Student: The target is an antitoxin SocA-like Panacea domain-containing protein from Ponticaulis sp.

Target sequence: MRVKVPHKPIHVANAFLWKANQDGVCDIDKLKIQKLIYCLHGWTLATSGEPVVGELYQAWPYGPVLDSIYYATKRFPHNHITHFFDEFDPVDESRKAFMVGADDKGFWEVFDRVWDRYKCFSGLQLSALTHADGTPWSITRAKNETYIPNELIRDHFVSLAGGVVGA

Starting nanobody, numbered sequentially: QVQLVESGGGLVQSGDSLRLSCTASGRTDDIFFAGWYRQAPGKRRELVADIYDKQPPRYADSVKGRFTISRDNTKDTVYLQMNSLKPEDTAVYYCNADPDDFDTDYWGKGTQVTVSS

The two are predicted to dock like this:
């Protein structure tokens, strides 16, 4: 089963926040949320060939970052994320939090594997894994480019699936 | 730790210019993001402009072409030049810095900008 449609990054972030609440994981901070989505994006590319999010990753000094998630987290006065990300719904003129629907079985299959693999890492540990030499981030930084191509991310995670552990 | 102090706010008329300054002190050698945010009464804090590492500055659509962000690393100071001010620009303006570790955002206490018609 493959992911057919890219999701908004904040909907994916809300899926992780929801799962963290269910599992009693209370250390989701700004850095960890960025890296969890990155890992999901990479494994989705590797397993289905399609991106889980429609926004391209940027090669920031601290690793791969979604710009939309960075700015969404600025509303929080500290590094921990304490609320779902909301957005304006013009239909009823209110702010609502959305996440990926339960019926997207392809999304949740990869999501559950990613969550189980990475939920116990800190944001700093995940950042260290995505900073390593030979990662899509390091290659993009070496070229002095802003955006990390999805193809580069896909190839990296495909190589992890055929070999020894990494992210 | 990093401490941020904003200055340069005030009361001006529509069409005027102001220059905001944000001076950082403490451990400032690894600051690679600096930005200006604003909050009007009853509204959420919103991005105005930021400087990201070596990339071109970015601006909110509402200020593009009118505002310019710049940085003087010798003074650990970030500036916001605000031209052609409108009443809609009335807000408290906050300086924000992101050090390398992402563990702590630093925010100034804010400076009031009021634009009368």
């Amino acid at each position: 089963m493959r992911v057919k449609v890219p999701h908004k990054p904040i909907h994916v972030a809300n899926a992780f926040l929801w799962k963290a609440n269910q599992d009693g994981v209370c250390d989701i901070d700004k850095l960890k949320i960025q890296k969890l989505i990155y890992c999901l994006h990479g494994w989705t590319l590797a397993t289905s060939g399609e991106p889980v999010v429609g926004e391209l990753y940027q090669a920031w000094p601290y690793g791969p970052v979604l710009d939309s998630i960075y700015y969404a987290t600025k509303r929080f006065p500290h590094n921990h994320i304490t609320h779902f990300f909301d957005e304006f719904d013009p239909v009823d003129e209110s702010r609502k939090a959305f996440m990926v629907g339960a019926d997207d079985k392809g999304f949740w299959e990869v999501f559950d594997r990613v969550w189980d693999r990475y939920k116990c890492f800190s944001g700093l540990q995940l950042s260290a894994l995505t900073h390593a030499d030979g990662t899509p981030w390091s290659i993009t930084r070496a070229k002095n480019e802003t955006y990390i191509p999805n193809e580069l991310i896909r190839d990296h995670f495909v190589s992890l699936a055929g070999g020894v552990v990494g992210a | 730790q990093v401490q941020l102090v904003e200055s340069g706010g005030g009361l001006v008329q529509s069409g005027d210019s102001l220059r905001l300054s944000c001076t950082a002190s403490g451990r400032t050698d690894d600051i690679f993001f600096a930005g200006w945010y604003r909050q009007a009464p009853g509204k959420r804090r919103e991005l105005v402009a930021d400087i990201y590492d070596k990339q071109p500055p970015r601006y909110a659509d509402s200020v593009k072409g009118r505002f310019t962000i710049s940085r003087d690393n010798t003074k650990d100071t970030v500036y916001l030049q605000m031209n052609s001010l409108k009443p809609e620009d009335t807000a408290v303006y906050y300086c924000n810095a992101d050090p390398d570790d992402f563990d702590t955002d630093y925010w100034g206490k804010g400076t009031q900008v009021t634009v009368s018609s």

Tutor: All structures and outcomes here are computed, not measured.

Student: Binder Asn96 hydrogen-bonds to target Lys74, and Asp105 forms salt bridges with target Lys30 and Lys74. What about histidine in place of Asn96 and tyrosine in place of Asp105?

Tutor: Predicted binding is far weaker, with no reliable pose. Disturbing both CDR3 partners of those lysines may be responsible.

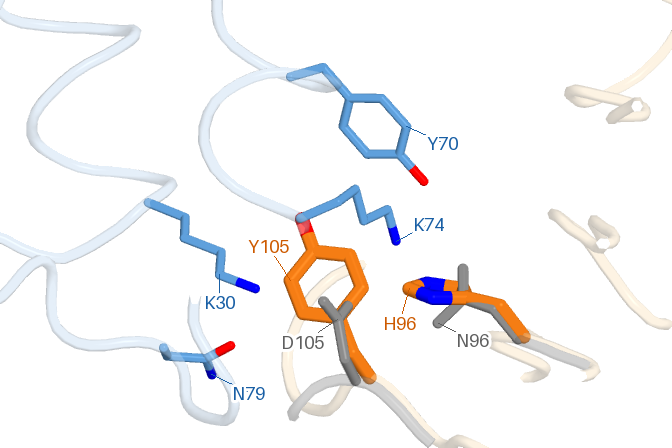
Tyr105 and His96 overlaid on the earlier pose near target Lys30 and Lys74, with old side chains gray, new ones orange and target residues blue. Each close-up shows one of several predicted models, with close polar atoms joined by dashes; the discussion ignores those that don't recur across predictions.

Student: Binder Asp50 and Asp98 hydrogen-bond to target Tyr71 and Tyr70, respectively. And histidine in place of Asp50, with leucine in place of Asp98?

Tutor: Again predicted binding is much weaker, and placement is uncertain. Leucine's side chain cannot hydrogen-bond, but either replacement could be at fault.

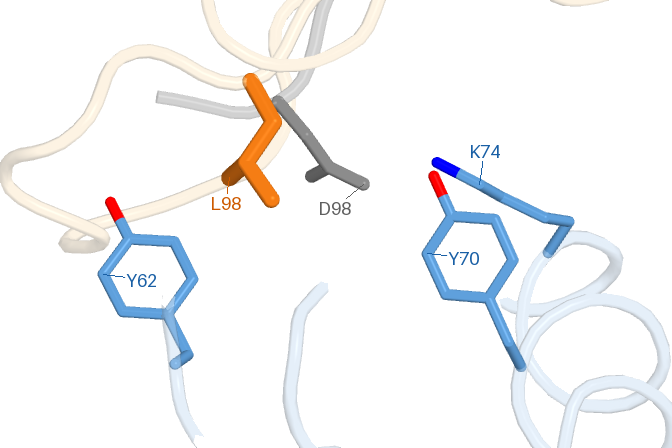
Leu98 overlaid on the earlier pose near target Tyr70 and Lys74.

Student: How about lysine in place of Asp98 and tyrosine in place of Asp105, the partners of target Tyr70 and the lysines?

Tutor: Predicted binding is weaker, without a dependable pose. Target Lys74 may repel the added positive charge.

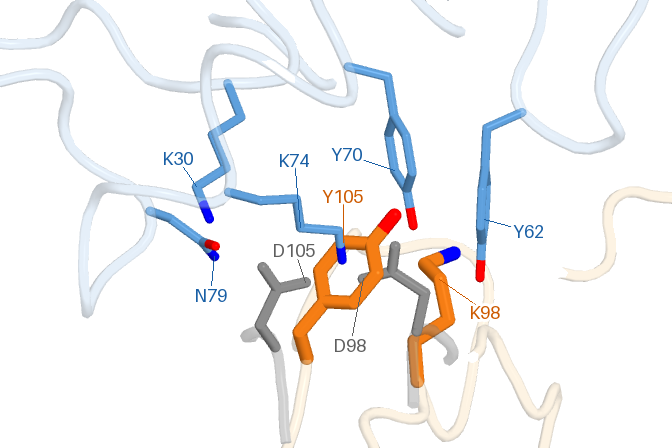
Lys98 and Tyr105 overlaid on the earlier pose near target Lys30, Tyr70 and Lys74.

Student: Binder Phe102 rests against target Trp60, Tyr62 and Tyr70. What of glycine in place of Phe102 and serine in place of Asp105?

Tutor: Predicted binding is about the same. Both new residues only graze the target, while binder Tyr52 gains a hydrogen bond to target Gln58. Gains and losses may cancel.

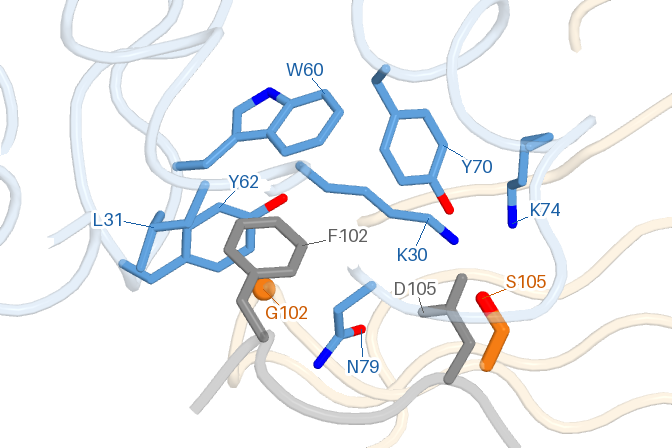
Gly102 and Ser105 with target Lys30, Trp60, Tyr62 and Lys74.

Student: In CDR1, Phe33 leans on target Trp60. What about isoleucine in place of Phe33 and isoleucine in place of Asp105?

Tutor: This design has weaker predicted binding and no settled pose. Isoleucine cannot make Asp105's salt bridges, which may contribute.

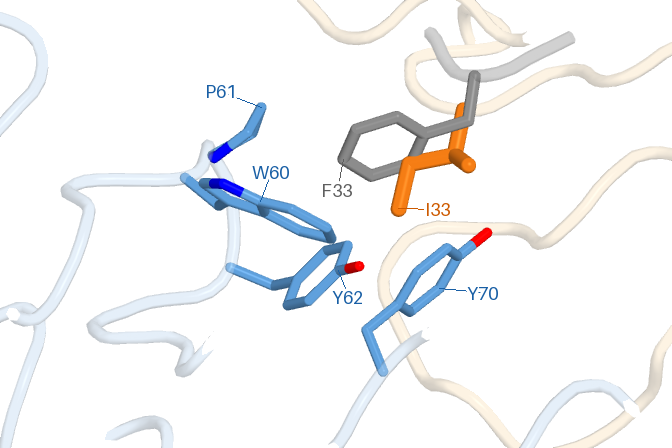
Ile33 with target Trp60 and Tyr70.

Student: And just glutamate in place of Asp105, beside target Lys30 and Lys74?

Tutor: Predicted binding is weaker, with the pose again in doubt. The charge is unchanged, so perhaps the extra length fits poorly in this version of the loop.

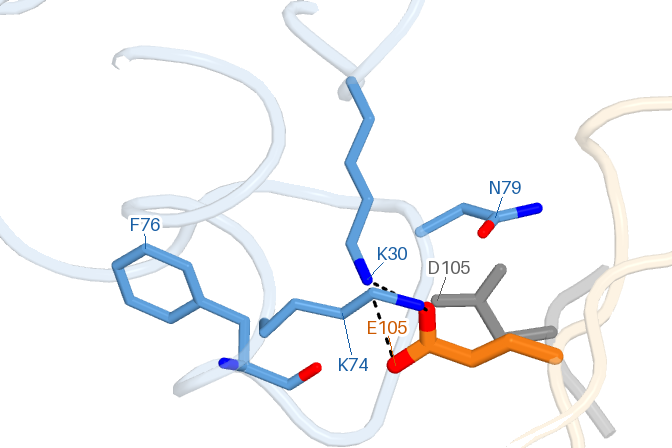
Glu105 with target Lys30 and Lys74.

Student: Binder Phe33 and Phe102 both touch target Trp60. What about leucine in place of Phe33 and glycine in place of Phe102?

Tutor: Predicted binding is stronger, making this the incumbent. Leu33 contacts target Trp60 and Tyr70, and binder Phe32 now reaches Trp60. Less bulk may let the loops settle against these rings.

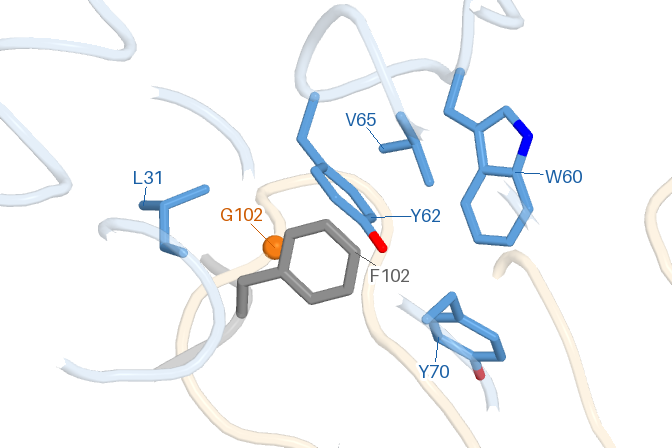
Gly102 with target Trp60, Tyr62 and Tyr70.

Student: Binder Asp50 bonds to target Tyr71, and Asp100 lies against target Pro61. How do glutamate in place of Asp50 and glutamine in place of Asp100 fare?

Tutor: Predicted binding hardly changes, so the incumbent stays. Glu50 keeps the hydrogen bond and Gln100 adds contact with target Trp60, suggesting room for similar polar residues.

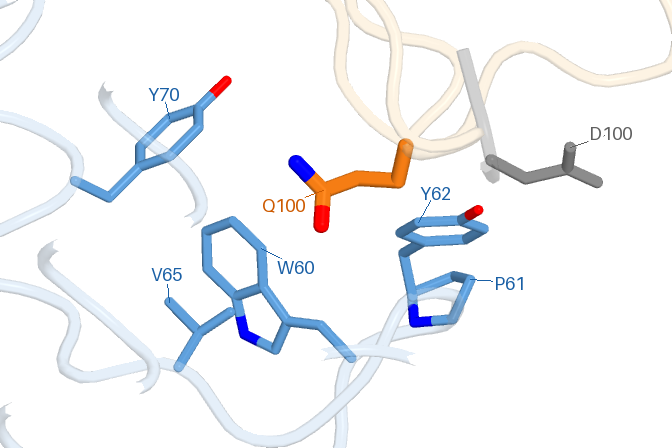
Gln100 with target Trp60 and Pro61.

Student: What about glycine in place of Leu33, which touches target Trp60 and Tyr70?

Tutor: Predicted binding becomes far weaker, and no trustworthy pose emerges. Those rings probably need a hydrophobic side chain against them.

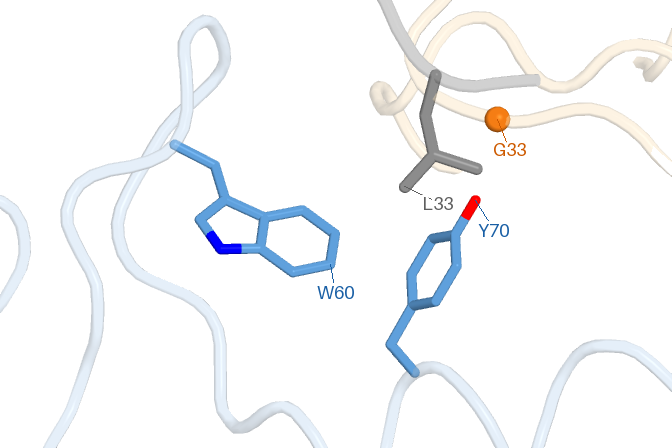
Gly33 with target Trp60 and Tyr70.

Student: In CDR2, Tyr52 sits against target Trp60. And arginine in place of Tyr52?

Tutor: Stronger predicted binding makes it the incumbent. Arg52 keeps that contact, hydrogen-bonds to target Gln58 and Tyr71, and forms a salt bridge with target Asp67. Its reach and charge seem suited to this acidic, polar patch.

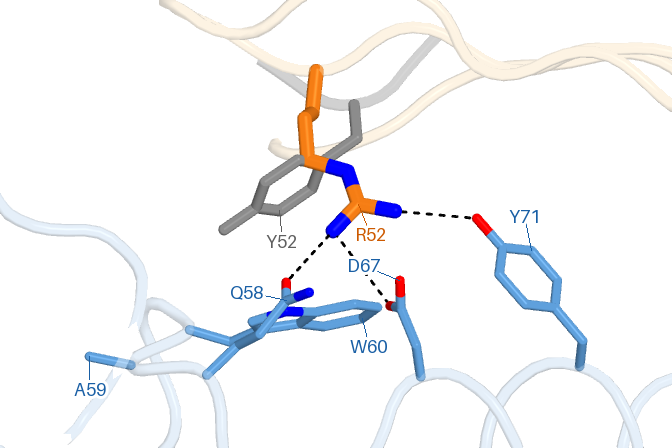
Arg52 with target Gln58, Trp60, Asp67 and Tyr71.

Student: Then leucine in place of that Arg52, with leucine in place of Gly102, which skims target Leu31 and Tyr62?

Tutor: Predicted binding is weaker. Leu102 meets target Tyr62, but Leu52 retains only the Trp60 contact. The lost polar bonds are the likely cost.

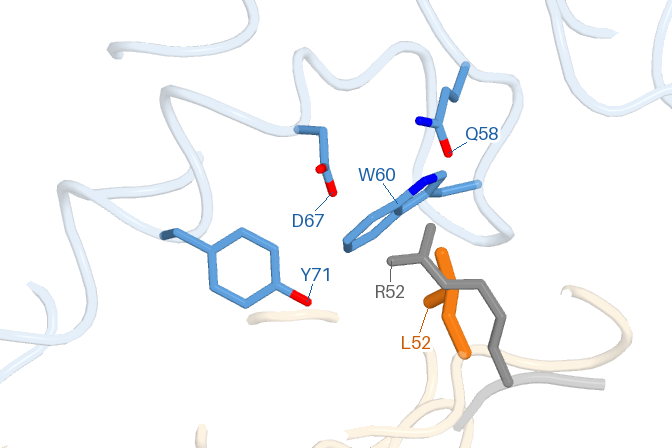
Leu52 with target Gln58, Trp60, Asp67 and Tyr71.

Student: Binder Lys54 and Thr104 brush target Asn144 and Asn79, respectively. What about serine in place of Lys54 and methionine in place of Thr104?

Tutor: Predicted binding holds level, and neither is kept. Ser54 has no lasting contact, while Met104 rests on Asn79. Both positions seem peripheral in this design.

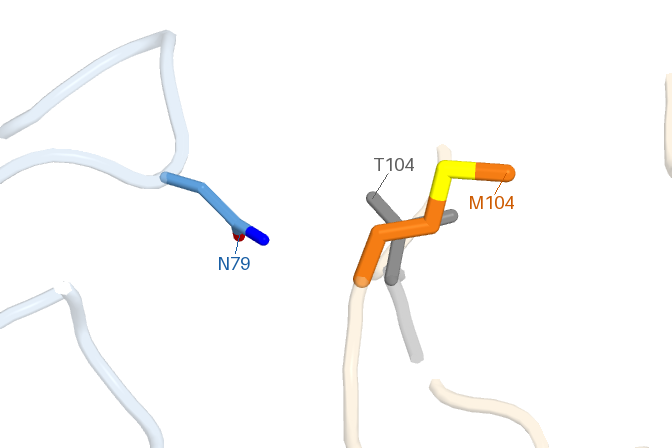
Met104 with target Asn79.

Student: Binder Leu33 contacts target Trp60 and Tyr70, and Asp105 now pairs only with target Lys74. How about isoleucine in place of Leu33 and glutamate in place of Asp105?

Tutor: Together they give stronger predicted binding and a new incumbent. Ile33 keeps both contacts, and Glu105 reaches target Lys30 as well as Lys74. Both residues appeared in weaker designs earlier, so context, perhaps Gly102, seems to matter.

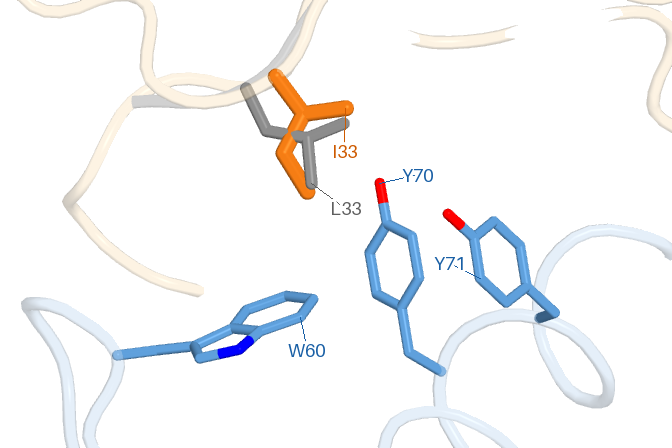
Ile33 with target Trp60 and Tyr70.

Student: Binder Arg52 engages target Trp60, Asp67 and Tyr71, while Asp98 engages target Tyr70 and Lys74. What of asparagine in place of Arg52 and glutamate in place of Asp98?

Tutor: The result is weaker predicted binding. Glu98 keeps its partners and adds a hydrogen bond to target Tyr62, but Asn52 loses steady contact, probably being too short and uncharged.

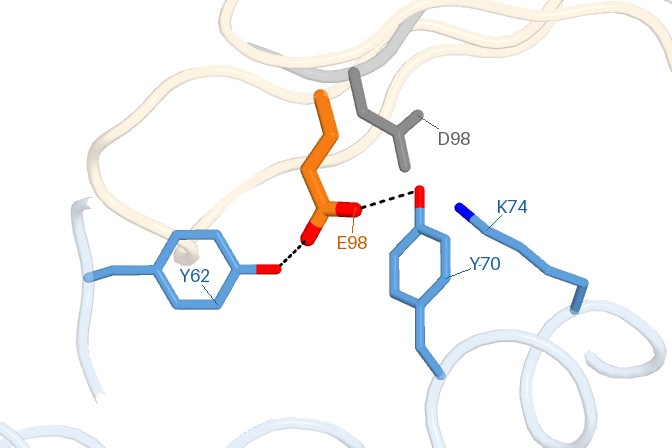
Glu98 with target Tyr62, Tyr70 and Lys74.

Student: And arginine in place of Asp101, which only grazes target Tyr62?

Tutor: Predicted binding is essentially unchanged, so the incumbent stands. Arginine is just as loosely engaged, suggesting neither charge finds a partner.

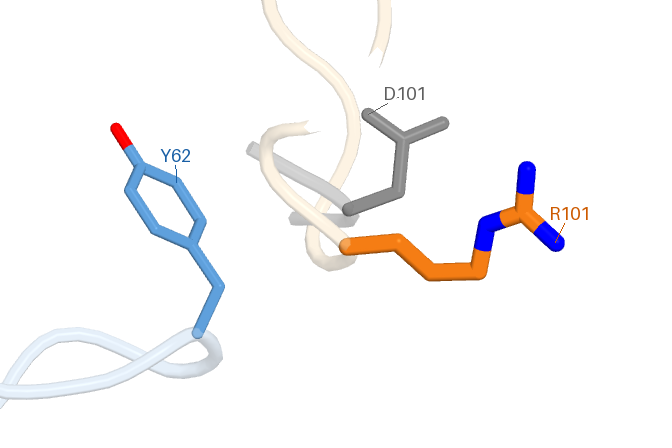
Arg101 with target Tyr62.

Student: Binder Phe32 covers target Trp60 and Pro61, and Ile33 touches Trp60 and Tyr70. What about lysine in place of Phe32 and proline in place of Ile33?

Tutor: Predicted binding is far weaker. Neither residue stays in contact. Charge likely suits this ring-rich surface poorly, and proline may distort CDR1.

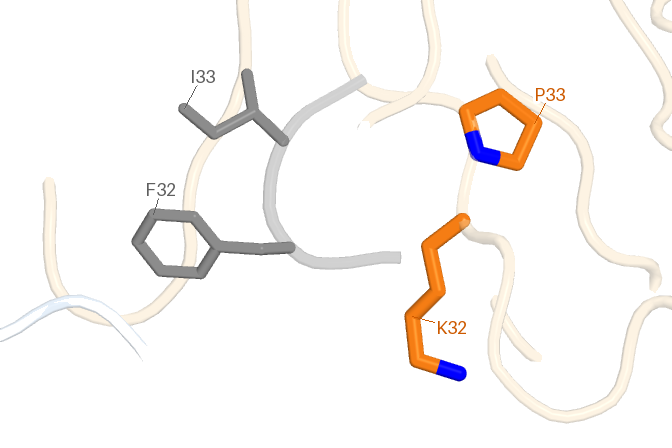
Lys32 and Pro33, with the old binder laid onto the new pose.

Student: Binder Arg58 pairs with target Asp67 and leans on Tyr71, while Asp101 skims target Tyr62. How about lysine in place of Arg58 and valine in place of Asp101?

Tutor: Predicted binding is stronger, and this becomes the incumbent. Lys58 preserves arginine's contacts, while Val101 nestles among target Lys30, Leu31, Trp60 and Val65. Filling that largely hydrophobic site plausibly helps, though valine is not tested alone.

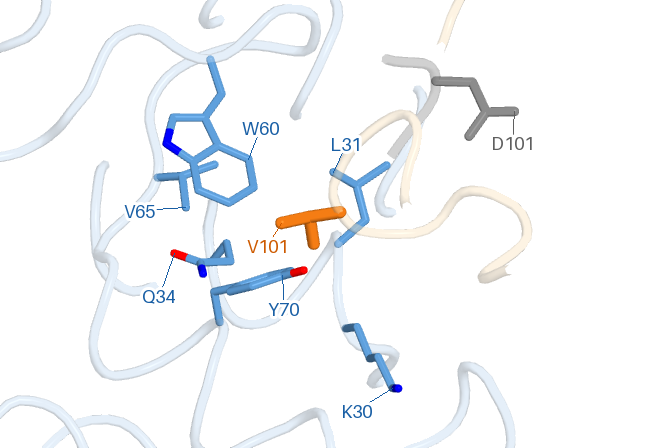
Val101 with target Lys30, Leu31, Trp60 and Val65, the old binder laid onto the new pose.

Student: Binder Lys54 now hydrogen-bonds to target Asn144. What about histidine in place of Lys54 and phenylalanine in place of the nestled Val101?

Tutor: Predicted binding is weaker. His54 merely brushes target Thr146, Phe101 only skims target Tyr62, and binder Asp100 loses contacts. The ring may be too large for valine's site.

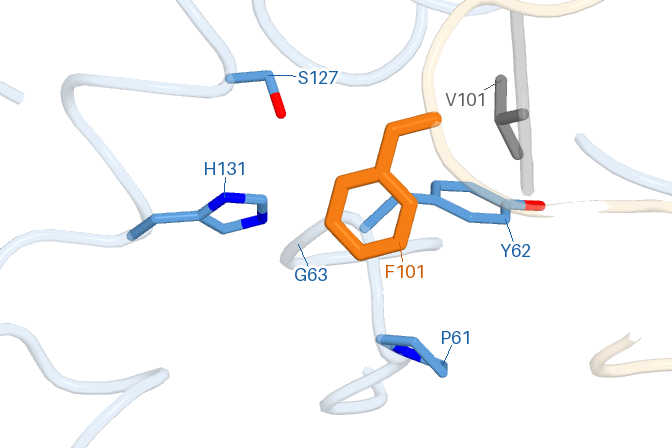
Phe101 with target Pro61 and Tyr62, the old binder laid onto the new pose.

Student: Which design is best overall?

Tutor: The incumbent, carrying Ile33, Arg52, Lys58, Val101, Gly102 and Glu105. Its predicted binding is far stronger than the starting nanobody's, with a confidently modelled interface.

Final sequence: QVQLVESGGGLVQSGDSLRLSCTASGRTDDIFIAGWYRQAPGKRRELVADIRDKQPPKYADSVKGRFTISRDNTKDTVYLQMNSLKPEDTAVYYCNADPDVGDTEYWGKGTQVTVSS

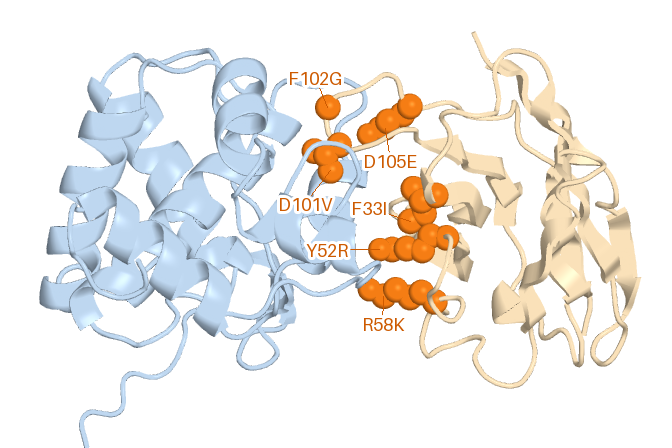
The final complex, with the target pale blue, the binder pale orange and changed side chains as orange spheres.

Student: What does this target want from a binder?

Tutor: The predictions favor hydrophobic residues at binder positions 32 and 33, against target Trp60, Pro61 and Tyr70, and compact valine at 101, near target Leu31 and Val65, with glycine at 102. They favor arginine at 52 and a positive charge at 58 for target Asp67, and an acid at 50 for target Tyr71. Acids at 98 and 105, alongside Asn96, suit target Tyr70, Lys74 and Lys30, though the preferred length at 105 depends on its surroundings.

They disfavor glycine at 33 and, on evidence from paired replacements, lysine at 32 with proline at 33, leucine or asparagine at 52, leucine or lysine at 98, and bulky uncharged residues at 101 or 105.